Tuning a nanobody against a PemK/MazF family toxin

The target is a type II toxin-antitoxin system PemK/MazF family toxin from Eubacteriales: MKRGQIYYVRSNYREEGSEQRGGRPAVIVSNDKNNANSNTVEVVYMTTKPKTDLPTHVYIESALRPSTLLCEQISTVSEERIGEWIGELTESEVQDLDIALAVSLGMKCGPGQLDTDTLEHLNNLQAELDRTKAELREAKSGPDYKLLYDQLIEKMLSR

The starting nanobody is: DVQLVESGGGLVQAGGSLGLSCAASGTLSGYYLMGWYRQAPGKQREMVATSPPGQPPKYADSAKGRFTISRDNAKNTVYLQMNSLKPEDTAVYYCNYLELDDDDEASSYWGQGTQVTVSS

Structure prediction before any mutation:
């Protein structure tokens, strides 16, 4: 088991012949050293139901269906409950997971991790996104919306 | 209620090829994954290949470059083409079907298995 892998997690420890019911997909979030040396792993469950946008929710498409990781709901489970491999998070999805977990646990790294420069960059990108959305709305009401659309796309893909 | 019918196993010489198939029937979910697992004598069951919906297939390191999983969605059937077989590929090969319902619950179904024996 590796961090970022998605598994079927059983609801109980009993085996039921050739079929198993009542389990849920979850992503392994404990580190690989723990996963190799412990009888338990830490997991985050997911849901396909609509959820409020929270900084602890991560949208992924690497499961059976598009899903939302509920990173505020970290669970410890026995390795015996870990069943079939379902998928694996992309590198981008793992980065989103890391941020959501840090927010959920109130974690801060030492000076320099998620530092002031990074937070300022994120704020600047959000401000740029808001300005670009406003320009797009004006372009849809104006005569030359193709040029502004192309400029919008270019701004969103840069930086 | 899902039934899995596996076919294809048998005896083959090292370096040979073998194709497995598994057809799923019954009440099938719109969201499911099918794959192949194997269990050699005295070992734990291990993943060989899986075919996730909308993503490239996943292979175990031991299968990469030699095995190919493919899927026929019209027949709800998964195939495993095994080439360049080695004696260490000798095992019982199991088909797995895993589905997710609308309440975030999943169900896992297994075939009875088919023996693959690779002679040296």
């Amino acid at each position: 088991m590796k961090r970022g892998q998605i598994y079927y997690v059983r609801s109980n420890y009993r085996e039921e012949g050739s079929e198993q019911r009542g389990g849920r997909p979850a992503v392994i979030v404990s580190n690989d050293k723990n996963n190799a040396n412990s009888n338990t792993v830490e997991v985050v469950y997911m849901t396909t139901k609509p959820k409020t946008d929270l900084p602890t929710h991560v949208y992924i498409e690497s499961a059976l269906r598009p899903s939302t990781l509920l990173c505020e709901q970290i669970s410890t489970v026995s390795e015996e409950r870990i069943g079939e491999w379902i998928g694996e998070l992309t590198e981008s999805e793992v980065q989103d997971l890391d941020i959501a977990l840090a927010v959920s646990l109130g974690m801060k790294c030492g000076p320099g991790q998620l530092d002031t420069d990074t937070l300022e960059h994120l704020n600047n990108l959000q401000a740029e996104l808001d300005r670009t959305k406003a320009e797009l709305r004006e372009a849809k009401s104006g005569p030359d919306y193709k040029l502004l659309y192309d400029q919008l796309i270019e701004k969103m893909l840069s930086r | 209620d899902v039934q899995l019918v596996e076919s294809g196993g048998g005896l083959v010489q090292a370096g040979g090829s073998l194709g497995l198939s598994c057809a799923a029937s019954g009440t099938l979910s719109g969201y499911y994954l099918m794959g192949w697992y194997r269990q050699a004598p005295g070992k734990q069951r291990e993943m060989v290949a899986t075919s996730p919906p909308g993503q490239p297939p996943k292979y175990a390191d031991s299968a990469k470059g030699r095995f190919t999983i493919s899927r026929d969605n019209a027949k709800n059937t998964v195939y495993l083409q095994m080439n360049s077989l080695k004696p260490e590929d000798t095992a019982v090969y199991y088909c797995n079907y895993l589905e997710l319902d609308d309440d975030d619950e999943a169900s896992s179904y297994w075939g009875q298995g088919t023996q693959v024996t690779v002679s040296s």

The site combines strand residues of the target, including Tyr8, Pro25 and Ile86, with loop residues such as Lys49, Leu64, Arg65, Glu84 and Trp85. All three nanobody CDRs reach it. Numbering runs sequentially along each chain, without an antibody scheme. Every structure and outcome here is a computer prediction, not a measurement.

The first step is Leu98→Pro in CDR3, where the leucine rests against the target's Tyr8, Glu84 and Ile86. The result is a far poorer predicted binder, with no reliable pose. Proline lacks a backbone NH and may distort the base of the loop.

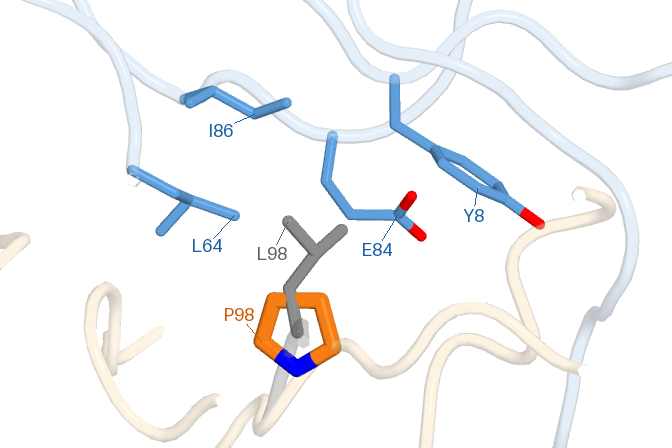
Leu98→Pro overlaid on the earlier pose near target Tyr8, Leu64, Glu84 and Ile86, with the old side chain gray, the new one orange and target residues blue. Dashes in these pictures mark polar contacts in a single prediction; the description keeps to bonds found in a majority of the models.

Next comes Leu33→Val in CDR1, at a residue touching the target's Leu64 and Ile86. This is a poorer predicted binder. Valine reaches only Leu64, and the binder's Pro53 and Leu98 each lose a contact. It is probably too short to span the hydrophobic patch.

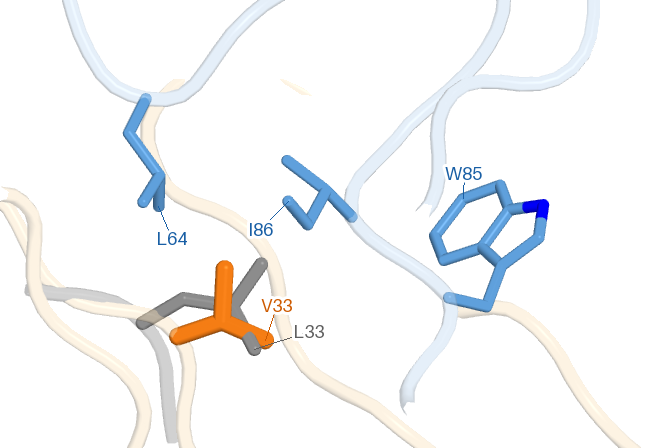
Leu33→Val with target Leu64, Trp85 and Ile86.

Leu100→Phe replaces a CDR3 side chain lying against the target's Pro25 and Arg65. Predicted binding is far poorer. The ring keeps Arg65 but trades Pro25 for Leu64, while the binder's Leu33 loses target Ile86. Its bulk may disturb the neighboring packing.

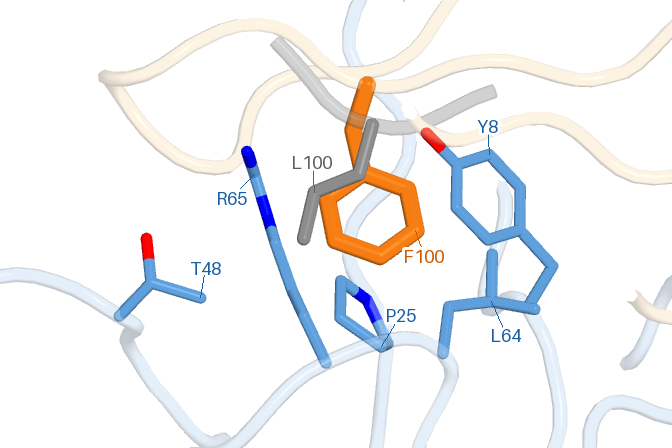
Leu100→Phe with target Pro25, Leu64 and Arg65.

Leu33→Tyr, Asp103→Pro and Tyr109→Ala arrive together. On the target, Leu33 touches Leu64 and Ile86, Asp103 forms a salt bridge with Lys49, and Tyr109 meets Glu19. The combination is a far poorer predicted binder. The model cannot place it with confidence, and no single mutation can be blamed.

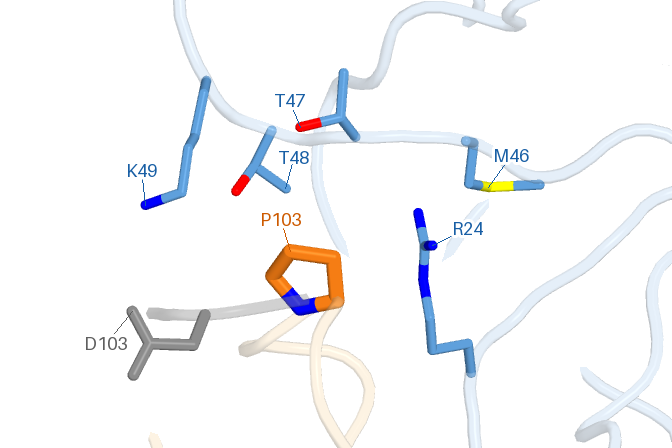
Asp103→Pro overlaid on the earlier pose near target Thr47, Thr48 and Lys49.

The next step combines Leu100→Gln, Ala106→Val and Ser108→Asn in CDR3. Leu100 contacts the target's Pro25 and Arg65. Ala106 and Ser108 both touch its Tyr8 and make backbone hydrogen bonds to its Gly23 and Gln20 respectively, and the serine also bonds to Glu84. This is a better predicted binder, and all three mutations enter the running best. Gln100 lies against Leu64 and Arg65, Val106 adds packing on Arg24 and Pro25, and Asn108 hydrogen-bonds to Gln20 and Glu84. Fuller packing by valine may help, but the credit belongs to the set.

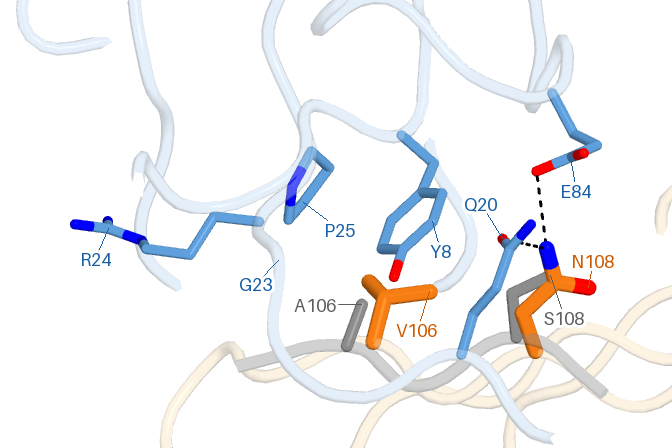
Ala106→Val and Ser108→Asn with target Tyr8, Gln20, Gly23, Arg24, Pro25 and Glu84.

Leu33→Tyr now appears alone, replacing the leucine on the target's Leu64 and Ile86. It gives a poorer predicted binder. Tyrosine keeps Leu64 and hydrogen-bonds to the backbone of Trp85, but loses Ile86. The new bond apparently cannot make up for the lost hydrophobic fit.

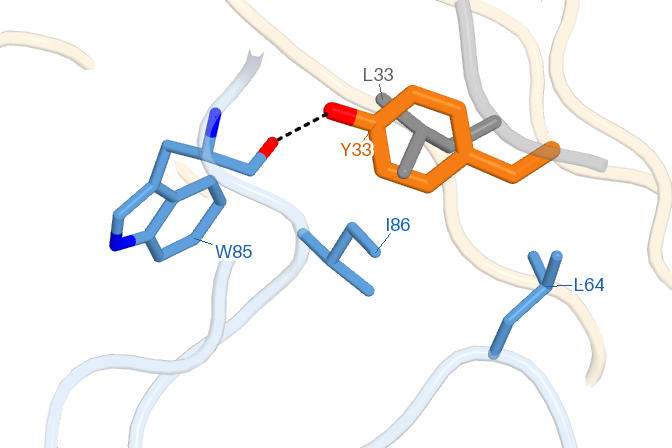
Leu33→Tyr with target Leu64, Trp85 and Ile86.

Glu105→Tyr changes a CDR3 residue that hydrogen-bonds to the backbone of the target's Gly23. The variant is a better predicted binder and becomes the running best. Tyrosine settles against target Arg24, although the binder's Asp102 and Asp103 lose their salt bridges. A broad ring may suit this surface better than another charge in an already acidic loop.

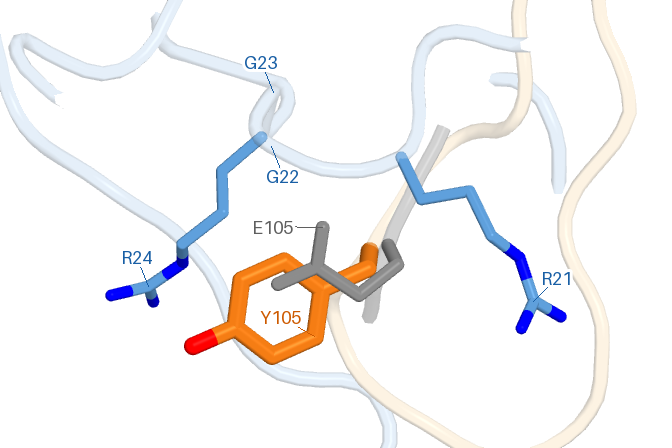
Glu105→Tyr with target Arg21, Gly22, Gly23 and Arg24.

Gln100→Tyr alters the residue beside the target's Leu64 and Arg65. The predicted binding is poorer. Tyrosine retains both contacts, adds Pro25 and Thr48, and hydrogen-bonds to Ser67. However, the binder's Asp101 loses its bond to target Arg65, and Asp104 loses its hold on target Arg24 and Thr47. As with phenylalanine, a ring here seems to gain contacts at its neighbors' expense.

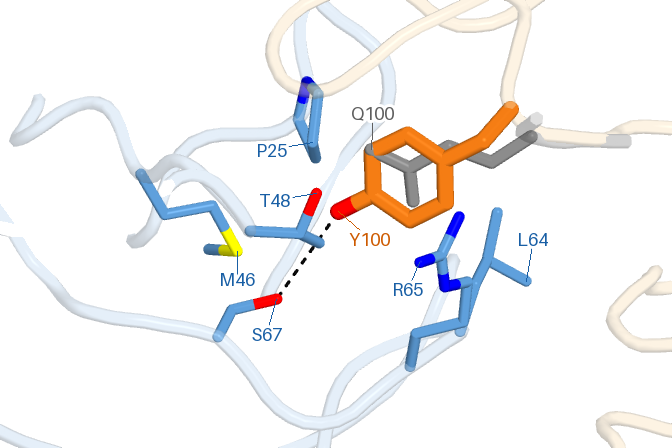
Gln100→Tyr with target Pro25, Thr48, Leu64, Arg65 and Ser67.

Leu33→Asp puts a charge where leucine meets the target's Leu64 and Ile86. A far poorer predicted binder results, with no dependable pose. Burying a carboxylate against hydrophobic side chains is probably costly.

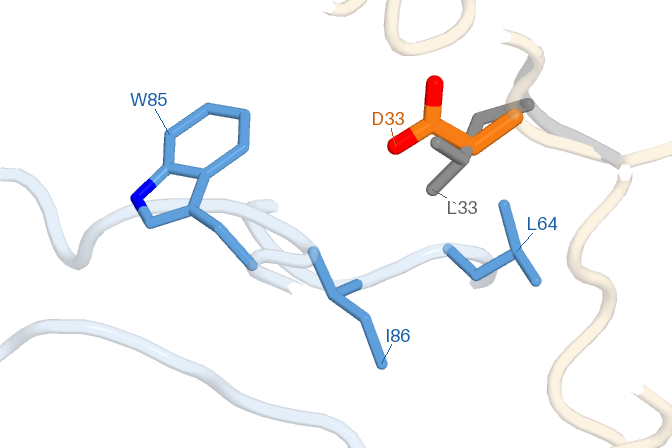
Leu33→Asp overlaid on the earlier pose near target Leu64, Trp85 and Ile86.

Tyr31→Glu in CDR1 comes with Asp102→Ala and Tyr105→Glu in CDR3. On the target, Tyr31 touches Leu64 and Arg65, Asp102 grazes Thr48 and Arg65, and Tyr105 rests on Arg24. Together they make a poorer predicted binder. Glu31 keeps only Arg65, Ala102 makes a backbone hydrogen bond to Lys49, and Glu105 moves to Gly22. Undoing the earlier gain at 105 plausibly contributes, though this step cannot separate the three.

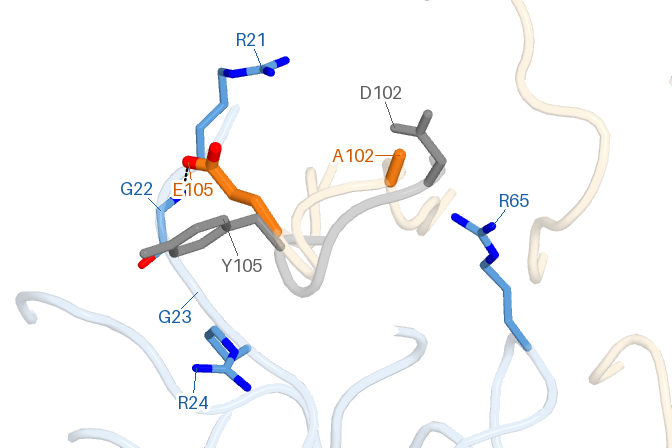
Tyr105→Glu and Asp102→Ala with target Gly22, Arg24 and Arg65.

Leu98→Ile changes a side chain that now only brushes the target's Leu64, Glu84 and Ile86. This yields a better predicted binder, which takes over as the running best. Isoleucine packs properly against Glu84 and Ile86. Branching nearer the backbone probably puts the same hydrophobic bulk in a more useful place.

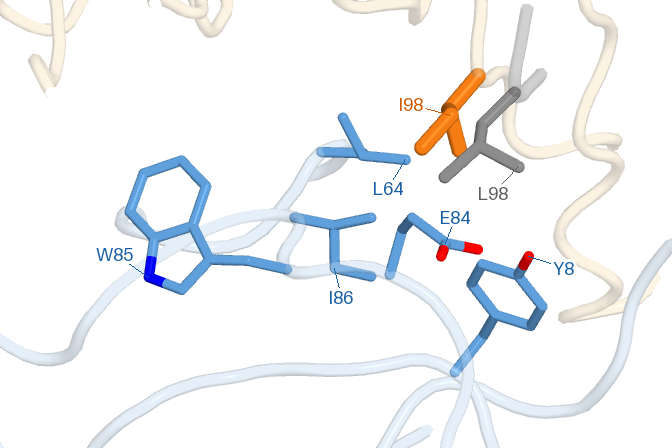
Leu98→Ile with target Leu64, Glu84 and Ile86.

Asp101→Gly, Tyr105→Lys and Asn108→Leu follow, all in CDR3. Asp101 makes a backbone hydrogen bond to the target's Arg65. Tyr105 now lies on its Gly22 and Gly23, bonding to the Gly22 backbone, while Asn108 bonds to its Tyr8, Glu84 and Arg21 backbone. The trio is a poorer predicted binder. Gly101 and Lys105 hardly reach the target, and Leu108 keeps only packing on Tyr8. The lost hydrogen bonds are a likely shared cause.

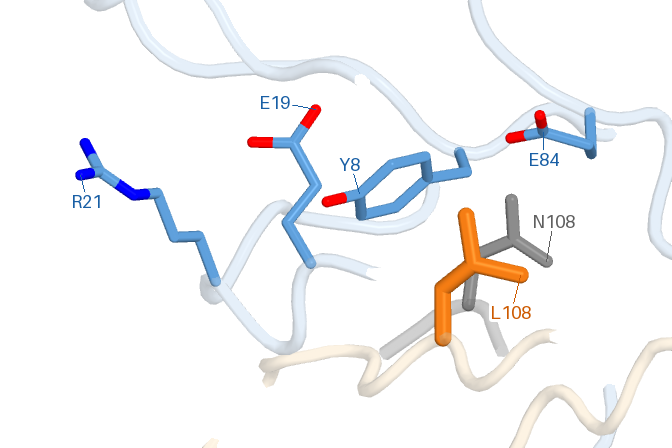
Asn108→Leu with target Tyr8, Glu19, Arg21 and Glu84.

Pro52→Asp and Lys58→Arg change two CDR2 residues resting on the target's Trp85, while Asp102→Phe replaces a residue that currently forms a salt bridge with its Arg65. The design is a far poorer predicted binder and finds no convincing pose. Disturbed tryptophan packing, the lost charge pair or both could be responsible.

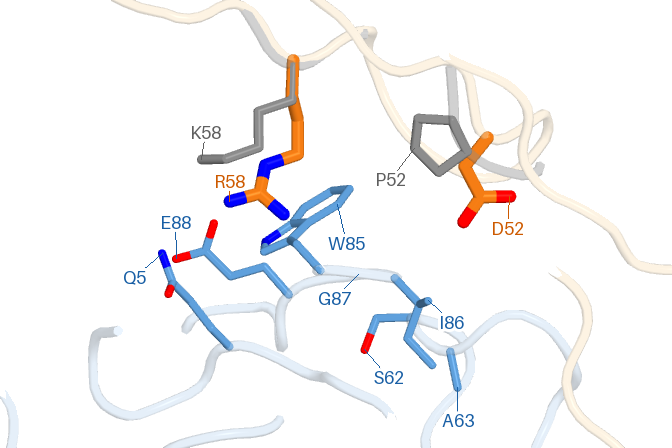
Lys58→Arg and Pro52→Asp overlaid on the earlier pose near target Ser62, Trp85 and Glu88.

Pro53→Trp enlarges a CDR2 residue that touches the target's Leu64. It makes for a far poorer predicted binder. The tryptophan finds no stable contact with the target and may be too large for this turn.

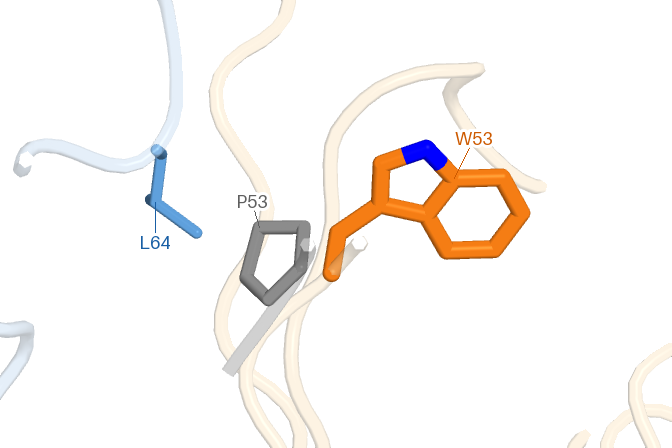
Pro53→Trp with target Leu64.

Leu33→Ser shrinks the side chain spanning the target's Leu64 and Ile86. This one is a poorer predicted binder. Serine just grazes Leu64, probably leaving the patch underfilled.

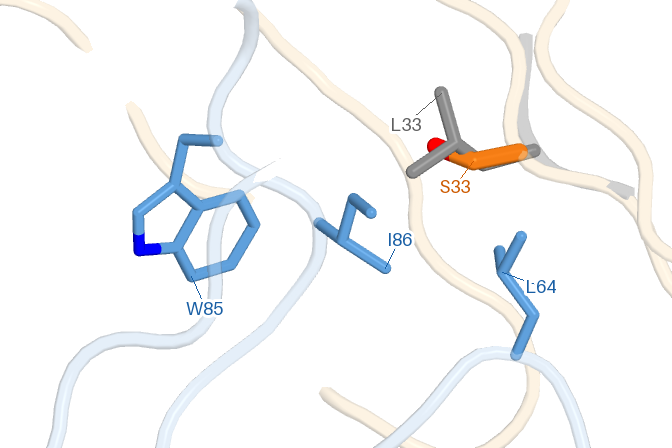
Leu33→Ser with target Leu64, Trp85 and Ile86.

Pro53→Val again replaces the proline next to the target's Leu64. Predicted binding is essentially unchanged, and the running best keeps proline. Valine makes no lasting target contact either, which suggests that tryptophan's penalty comes from its size more than from the missing contact.

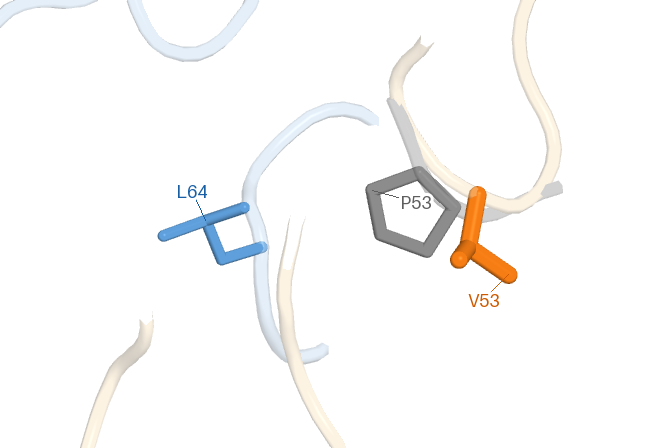
Pro53→Val with target Leu64.

Leu33→Tyr returns, now alongside Tyr105 and Ile98, with the leucine still on the target's Leu64 and Ile86. This time it is a far poorer predicted binder. Tyrosine again exchanges Ile86 for a bond to the Trp85 backbone. The contacts do not explain the larger penalty.

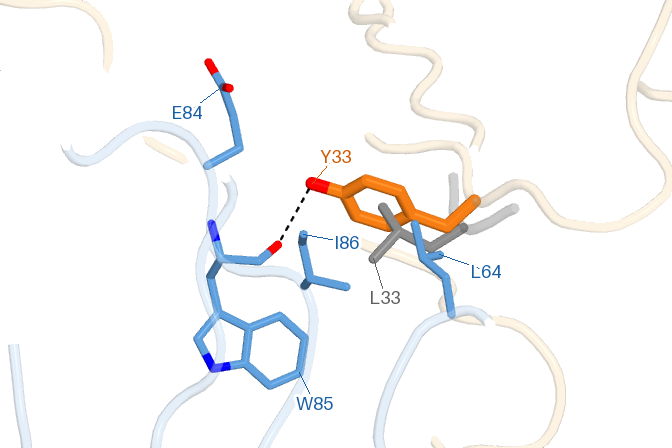
Leu33→Tyr with target Leu64, Glu84, Trp85 and Ile86.

Asp104→Lys reverses the charge of a CDR3 residue that hydrogen-bonds to the target's Thr47 and Thr48. The result is about as good a predicted binder, and the running best keeps aspartate. Lysine lies against target Arg24 despite their like charges, while the binder's Asp103 picks up backbone hydrogen bonds to both threonines. That handover may compensate.

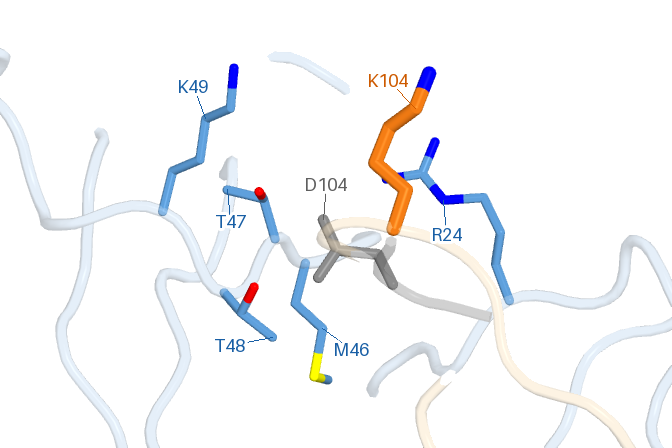
Asp104→Lys with target Arg24, Thr47 and Thr48.

The overall best carries Leu98→Ile, Leu100→Gln, Glu105→Tyr, Ala106→Val and Ser108→Asn. It is a far better predicted binder than the start, with a confidently modelled interface: DVQLVESGGGLVQAGGSLGLSCAASGTLSGYYLMGWYRQAPGKQREMVATSPPGQPPKYADSAKGRFTISRDNAKNTVYLQMNSLKPEDTAVYYCNYIEQDDDDYVSNYWGQGTQVTVSS

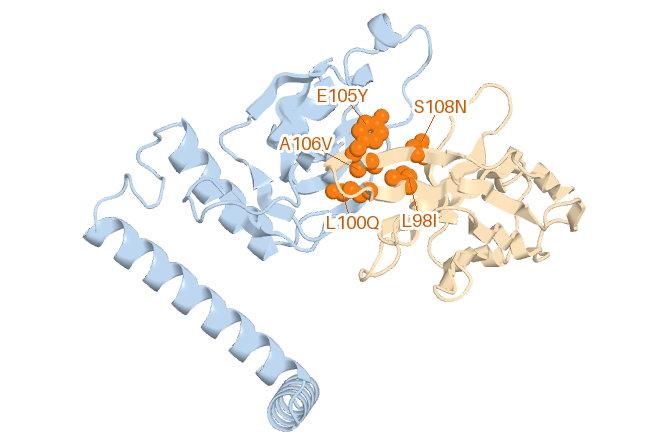
The final complex, with the target pale blue, the binder pale orange and the side chains that differ from the start as orange spheres.

The predictions favor well-fitted aliphatic side chains on the target's Leu64 and Ile86. Leucine at binder position 33 beats every smaller, charged or aromatic replacement tried, and isoleucine suits position 98. The binder's Thr50, Pro52 and Lys58 cover target Trp85, though none is tested alone.

Further along CDR3, the predictions favor tyrosine at 105, by the target's Gly22 and Gly23. They also favor, as a group, Gln100 by target Leu64 and Arg65, Val106 on target Tyr8 and Pro25, and Asn108 bonding to target Tyr8 and Glu84. The binder's Asp102 and Asp103 pair with target Arg65 and Lys49 in the final model, but one gain comes while both bridges are absent, so they may be secondary. Position 104 tolerates lysine, and 53 tolerates valine.

The models argue against proline at 98, aromatic rings at 33 and 100, tryptophan at 53 and a negative charge at 33. On this surface, a close fit appears to matter more than added bulk.